# Substitutions in a minibinder against an Hpt domain-containing protein

The target was an Hpt domain-containing protein from Desulfocapsaceae.

Target sequence, possibly one domain of the protein: MATAEWNTGCMAIPKEERIEQIQEYLVEKFHLPREQISEMLPNFIGALVSHMDKLDVAFRSGDLIALGRAGHTMKGALLNLGINDCVDIAFELEQKGKAMDTTTDYSALLGELRERLGGLIR

Starting binder sequence: SSRRRRRRRRAIRKLKRVKRLLRRLIRRLRGRRSRRARRLREVAENLLRIADEYERYLRRYDDDDAEAEAEAYIEMAEYAYRRVVA

Predicted structure:
Amino acid sequence: MATAEWNTGCMAIPKEERIEQIQEYLVEKFHLPREQISEMLPNFIGALVSHMDKLDVAFRSGDLIALGRAGHTMKGALLNLGINDCVDIAFELEQKGKAMDTTTDYSALLGELRERLGGLIR
Amino acid sequence: SSRRRRRRRRAIRKLKRVKRLLRRLIRRLRGRRSRRARRLREVAENLLRIADEYERYLRRYDDDDAEAEAEAYIEMAEYAYRRVVA
């Protein structure tokens, strides 16, 4: 048995490969035609970019409750697209922000989330 | 917490609304014979089934991840609906 450490997540995944994984996930889960998903995917990626921007805005504002709420929304978007290797970061942002935890390095969490999403969010 | 329960109830209300929109769309498409109309009806039926699955799950379980995922799903379904009716 191999004990896999998924802590490093998707750091090396090329954008095109990530998009293909999302398409396969959405086709399988939702039974939507691949052509329909391809036409809609740029909008879903755009929404993901928007959620990333809202996380940054909330962080820079210093409002930890807002940051936690933005984390909840990002978590939902990641789950809906099947980007499971990034969900734990969004969940931590949600929980620590909601708790108003001043010891958490939110900048590091946001940086790691951005790095794992990579070229997907340009 | 009360905020978590409000989010869950709101998601359920939104899912009910999405289901109504999709049922109306399916009814409009049923009378059409084109391949495009048939494909769109199948997509709407699948989206309706999934919305119903989320609603039933959220009524039984207090699952914050599922509520967040359902909210993202609602946005996706509403976007798909608007593209069809536009």

Nothing was measured here, and all structures and outcomes are computed predictions.

Step 1. With the binder substitutions R to V at position 49, Y to K at position 73 and R to K at position 83, predicted binding fell sharply. In the starting design, R49 had hydrogen-bonded to target H31, Y73 had rested against target F30, and R83 had formed a salt bridge with target E39. The variant could not be placed reliably on the target. Putting a charge beside an aromatic ring may have been costly, but no one substitution could be blamed. The starting sequence remained the best design so far.

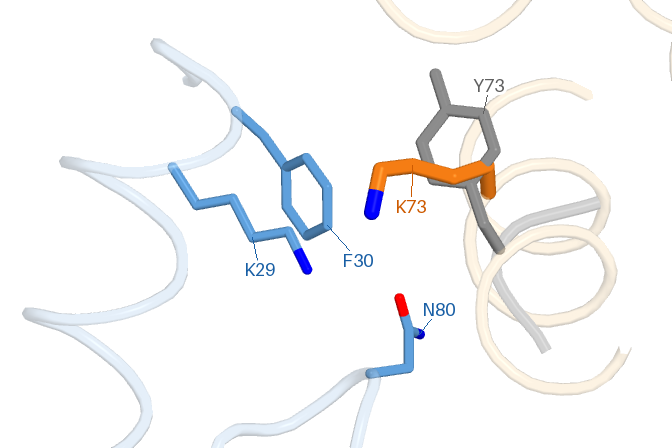
Y to K at position 73 near target K29, F30 and N80, with the variant laid onto the earlier pose, the old side chain gray, the new one orange and target residues blue. These views use one predicted model apiece and draw its polar contacts as dashes; only those that persist from model to model count as bonds in the text.

Step 2. As long as it carried A to G at position 72, the binder was predicted to fall far behind the best design so far. A72, in helix 3, had sat against target N80, and no dependable binding arrangement emerged without its methyl group. Glycine probably both removed a close contact and loosened the helix. Alanine was retained.

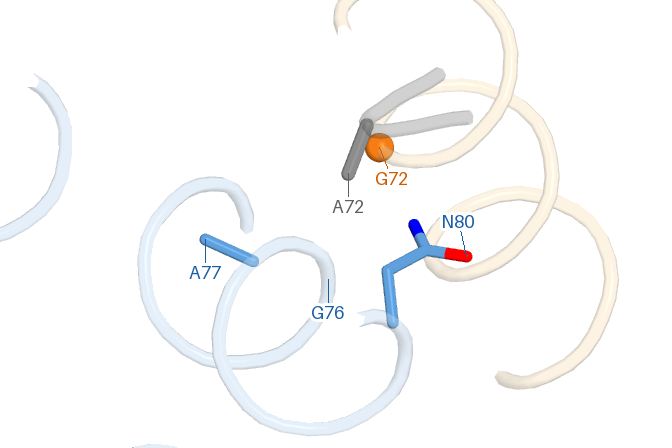
A to G at position 72, with target G76, A77 and N80.

Step 3. Once E to T at position 69 was in the sequence, computed affinity was much lower. E69 had paired with target K29 while lying against target L79 and N80, whereas the variant had no well-defined placement. Threonine is short, neutral and branched near the backbone, so it plausibly gave up both reach and helix stability. It was discarded.

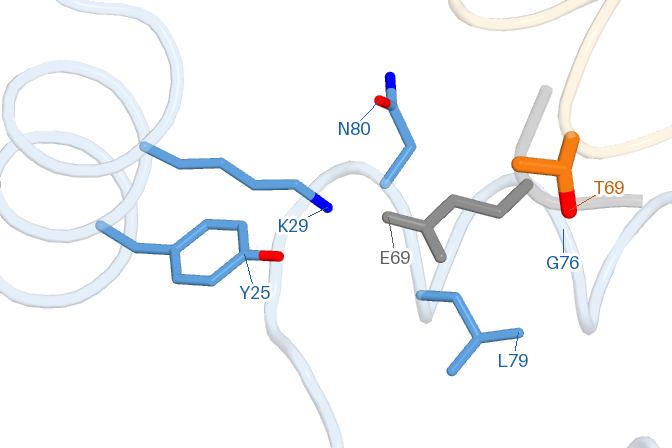
E to T at position 69, laid onto the earlier pose near target K29, L79 and N80.

Step 4. What happened with R to K at position 39, I to L at position 50 and A to H at position 68 was a steep drop in predicted binding. R39 had only grazed target P33 and E35, while I50 had leaned on target F30 and A68 on target H72. The modelled complex became uncertain, and none of the three was kept. Histidine may have crowded a site that suited alanine, though its effect was not isolated.

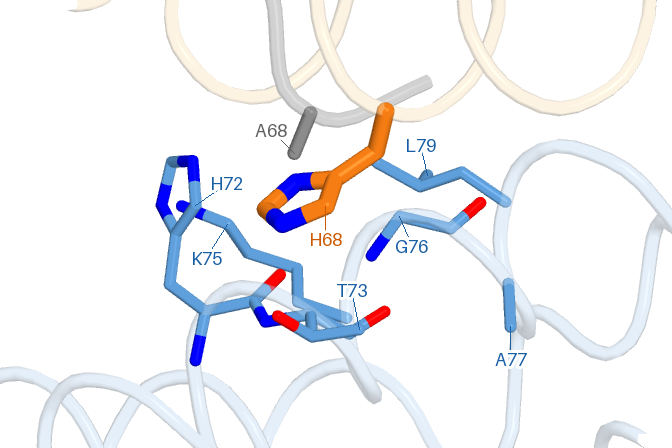
A to H at position 68, laid onto the earlier pose near target H72, K75 and G76.

Step 5. With N to W at position 46 included, the binder was expected to trail the best design so far by a wide margin. N46, in helix 2, had hydrogen-bonded to the backbone of target H31, and tryptophan lay against target L32 instead. Among other changes, binder E42 gained a hydrogen bond to target Q36, and binder R83 lost its salt bridge. A large nonpolar surface apparently could not replace a small polar link to this target loop, so asparagine stayed.

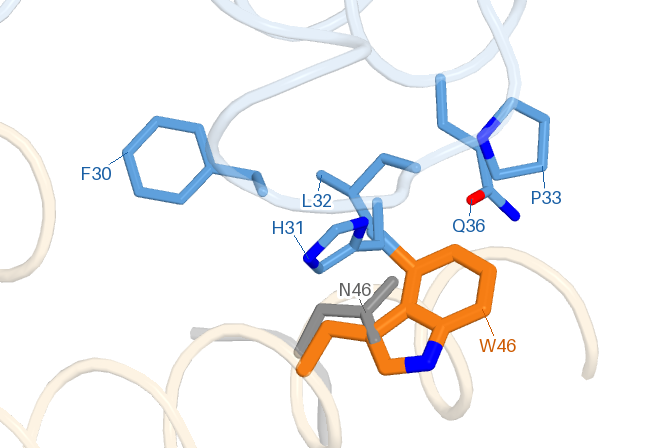
N to W at position 46 near target H31, L32 and P33, with the old binder laid onto the new pose.

Step 6. After E to I at position 67 was introduced, modelled affinity was far lower. E67 had hydrogen-bonded to target H72, but isoleucine found no lasting contact, and the binder docked differently. This suggested that the polar link had helped to orient helix 3. The substitution was dropped.

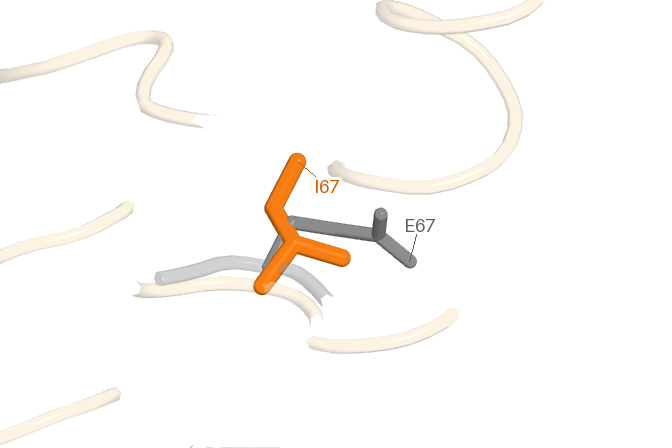
E to I at position 67, with the old binder laid onto the new pose and no target residue near enough to draw.

Step 7. With Y to S at position 61, predicted binding went down. Neither residue made steady contact with the target from this binder loop, so the contacts did not explain the loss. Tyrosine was kept.

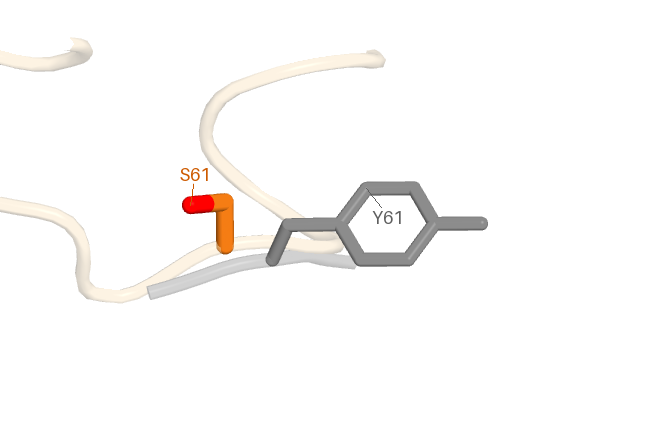
Y to S at position 61, with the old binder laid onto the new pose and no target residue within drawing range.

Step 8. Carrying R to Y at position 49, A to H at position 68 and Y to L at position 79, the binder was predicted to do much worse than the best design so far. It adopted another pose, in which Y49 lacked the former hydrogen bond to target H31. H68 brushed target N43, whereas alanine had met target H72, and binder L79 lay on target Q36, whereas tyrosine had covered target M40 and N43. The causes could not be separated, and the starting design still stood.

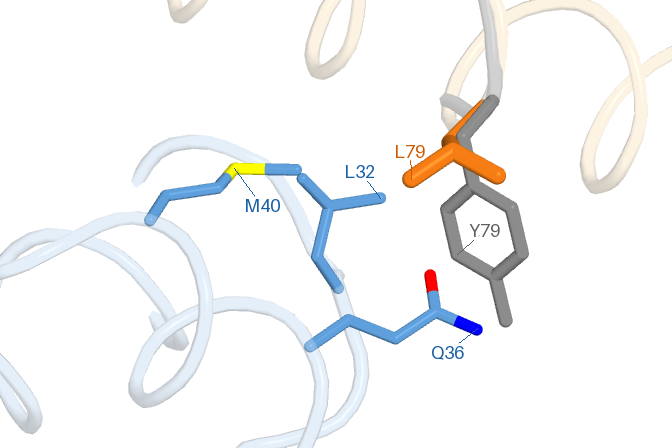
Y to L at position 79 near target L32, Q36 and M40, with the old binder laid onto the new pose.

Step 9. Once L to F at position 47 was in place, predicted affinity was higher. L47, in helix 2, had rested on target L32, while phenylalanine made only light contact with target L32 and M40. A larger hydrophobic side chain may have suited this nonpolar patch, but such faint contacts did not account for the gain. The F47 variant became the best design so far.

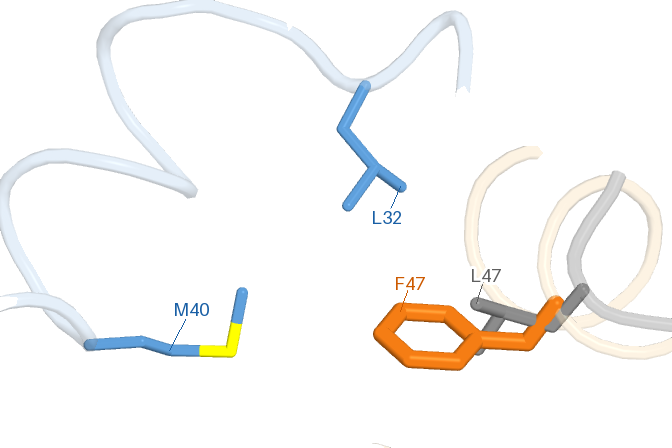
L to F at position 47, with target L32 and M40.

Step 10. The effect of E to A at position 69 was that computed binding declined. Alanine still touched target L79 but lost the salt bridge to target K29 and the contact with target N80. Since alanine suits helices well, the missing interactions were the likelier cause. Glutamate was retained.

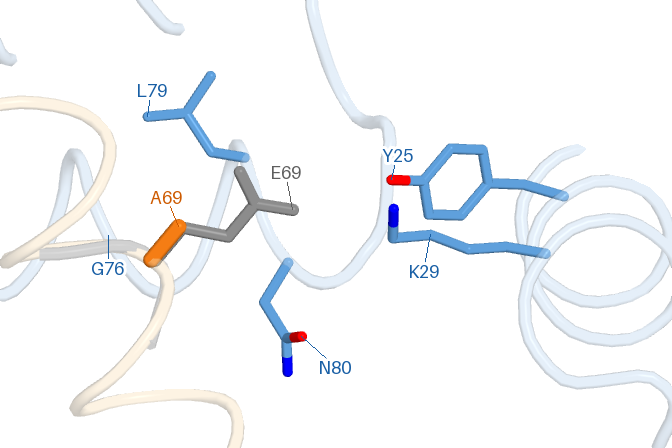
E to A at position 69, with target K29, L79 and N80.

Step 11. As long as N to M at position 46, E to R at position 69 and E to M at position 75 were included, the binder was expected to lag far behind the best design so far. In a shifted pose, M46 lay on target L32 and M75 on target H51 and K54, replacing glancing contacts. The new arginine hydrogen-bonded to target Y25 but put a positive charge beside target K29, where a salt bridge had been. Repulsion may have contributed, and all three were set aside.

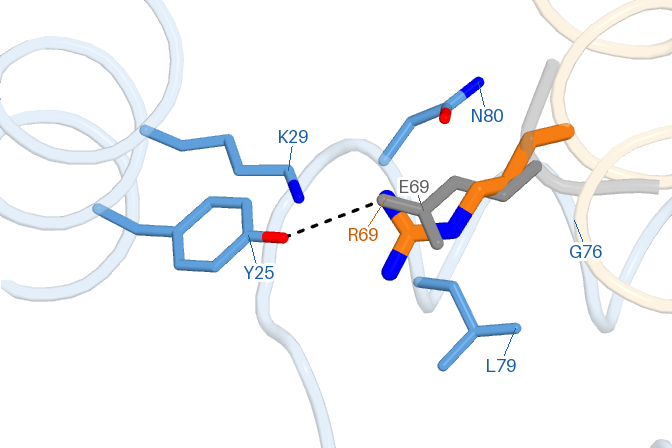
E to R at position 69, with target Y25, K29 and N80.

Step 12. With E to Q at position 75 in the sequence, modelled affinity was much lower. E75 had only skimmed target H51, while glutamine lay against target M40 in a different pose. The charge may have helped to select the original orientation, although the slight contact did not explain so large an effect. Glutamate stayed.

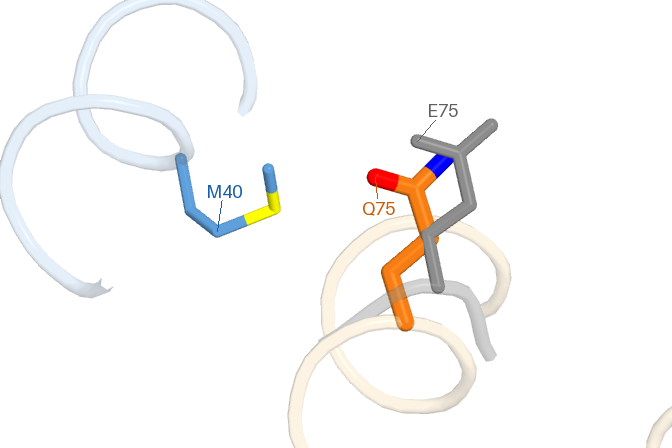
E to Q at position 75 near target M40, with the old binder laid onto the new pose.

Step 13. With V to L at position 43, E to Q at position 69 and M to N at position 76, predicted binding stayed about level. The pose shifted, taking position 43 from target L32 to target E39 and M40. N76 kept methionine's contact with target F44 but traded target F30 for N43 and A47. Q69 lacked the salt bridge to target K29 and hydrogen-bonded to target N80. New contacts seemingly offset lost ones, and the variant was not carried forward.

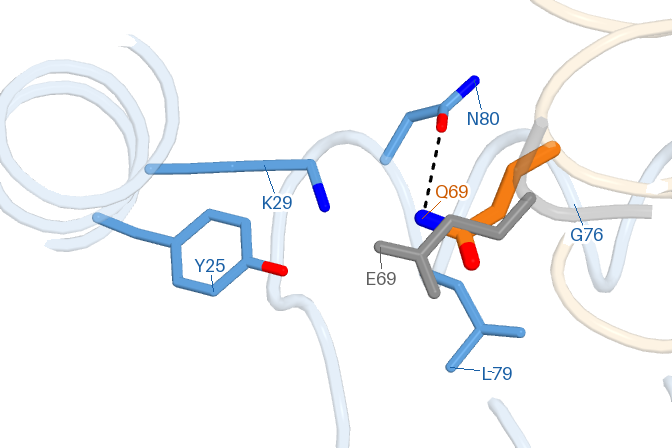
E to Q at position 69, with target K29, G76, L79 and N80.

Step 14. A binder bearing D to Q at position 65 was predicted to underperform the best design so far. D65 had touched target K75 and L79 and formed a salt bridge with the lysine, whereas glutamine kept only the leucine contact. Removing a negative charge near the lysine was the probable cost, and aspartate was kept.

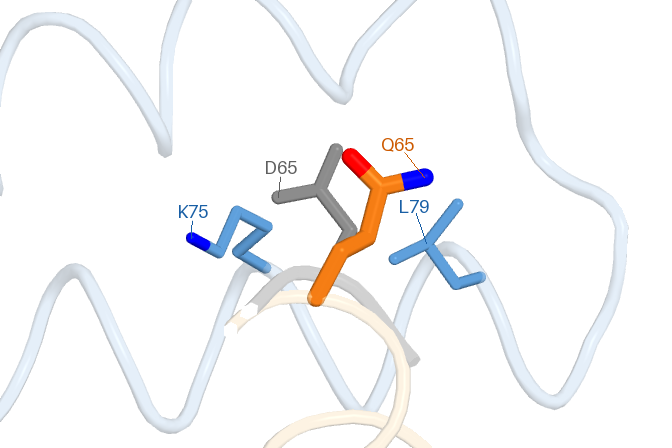
D to Q at position 65, with target K75 and L79.

Step 15. Once L to Y at position 40, Y to F at position 73 and Y to L at position 79 were present, computed affinity was higher. Y40 lightly touched target Q36 and E39, where leucine had had no steady partner. F73 kept the contact with target F30, and binder L79 kept that with target N43. Elsewhere, binder R39 gained a salt bridge to target E39, and binder E75 a hydrogen bond to target H51. The helices may have seated better, but no single substitution could be credited. All three joined F47 in the best design so far.

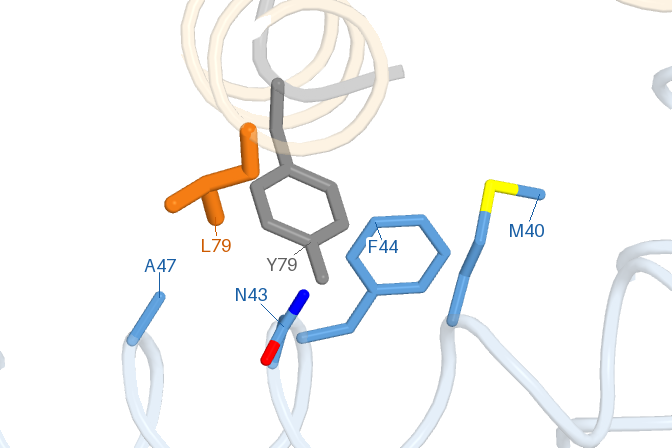
Y to L at position 79, with target M40, N43, F44 and A47.

Step 16. What happened with D to E at position 65 was that predicted binding hardly moved. Glutamate kept the contact with target L79 but lost the salt bridge to target K75, while target E39 switched partners from binder R39 to R83. Set beside step 14, this hinted that negative charge mattered more here than one particular ion pair. Aspartate remained.

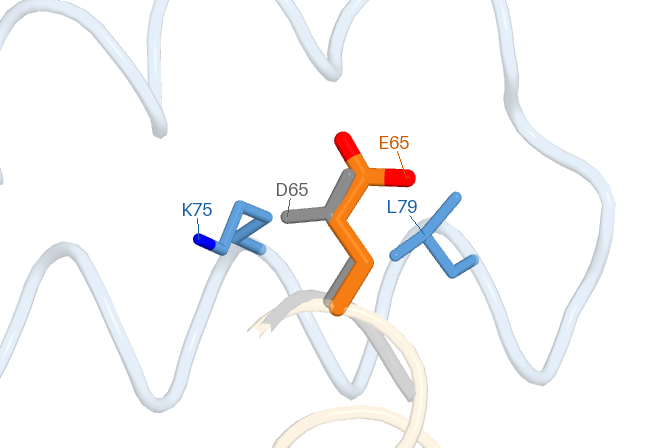
D to E at position 65, with target K75 and L79.

Step 17. With Y to N at position 40, A to L at position 68 and R to N at position 83 included, the binder was expected to fall far short of the best design so far. Position 40 remained marginal, and N83 lay on target M40, without arginine's hydrogen bond to the backbone of target E39. L68 reached beyond target H72 to K75 and G76, while binder D64 lost its salt bridge to target K75. Bulk at position 68 may again have interfered, though other changes accompanied it. None was kept.

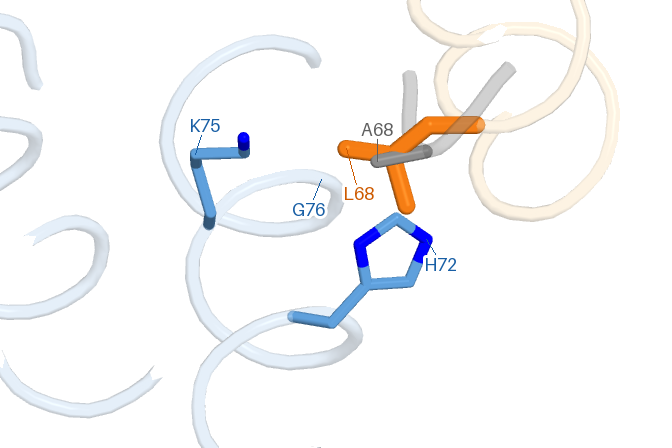
A to L at position 68, with target H72, K75 and G76.

Step 18. After A to L at position 72, F to L at position 73 and L to A at position 79 were introduced, predicted affinity was far lower. A72 had fitted against target G76 and N80, F73 against target F30, and binder L79 against target N43. No trustworthy complex emerged, and the variant was discarded. Leucine may have been too large for position 72, or the two smaller residues may have left gaps.

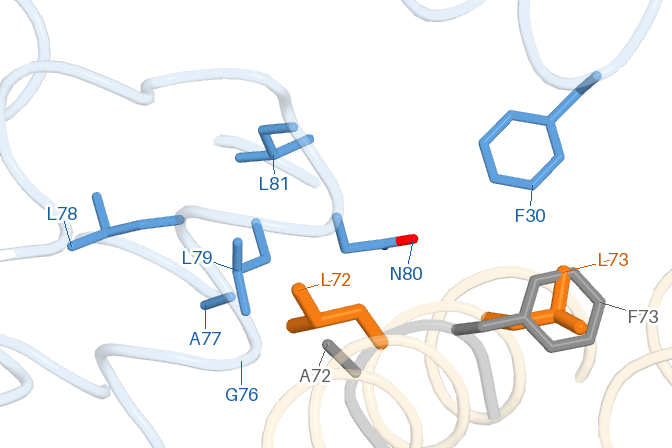
A to L at position 72 and F to L at position 73, laid onto the earlier pose near target F30, G76 and N80.

The best design overall came from step 15 and was predicted to bind better than the start, with a confidently modelled interface. It carried L to Y at position 40, L to F at position 47, Y to F at position 73 and Y to L at position 79.

Final binder sequence: SSRRRRRRRRAIRKLKRVKRLLRRLIRRLRGRRSRRARRYREVAENFLRIADEYERYLRRYDDDDAEAEAEAFIEMAELAYRRVVA

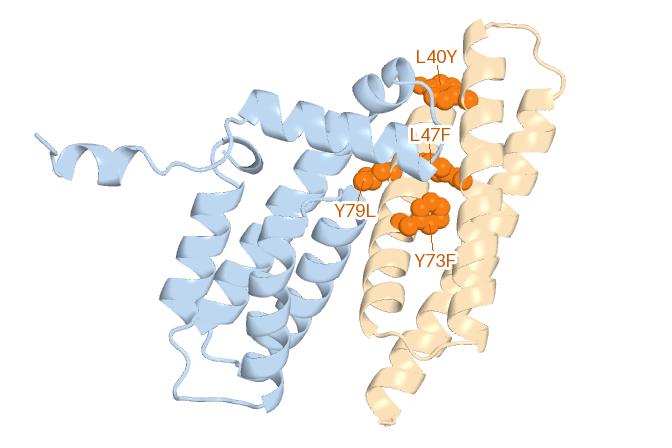
The whole final complex, with the target pale blue, the binder pale orange and side chains that differ from the start as orange spheres.

The predictions favored a binder that covered the target's nonpolar patch at L26, F30, L32 and F44 with hydrophobic side chains from helices 2 and 3, here F47, I50, F73 and M76. Phenylalanine at position 47 was the only gain isolated, while Y40, F73 and L79 were favored as a group. Where helix 3 passed target H72, G76 and N80, alanine appeared to suit binder positions 68 and 72.

Around this core, the predictions favored polar anchors: binder N46 for the backbone of target H31, binder E67 for target H72, binder E75 for target H51, and an acidic residue at position 65 near target K75. Position 69 suited glutamate facing target K29, with glutamine tolerated in one combination that shifted the pose. The changes to avoid were large nonpolar residues at positions 46 and 67, loss of charge at 65 or 75, short side chains at 69, glycine at 72 and serine at 61. On the weaker evidence of combined substitutions, the predictions also disfavored bulk at positions 68 and 72 and positive charge at 69 and 73.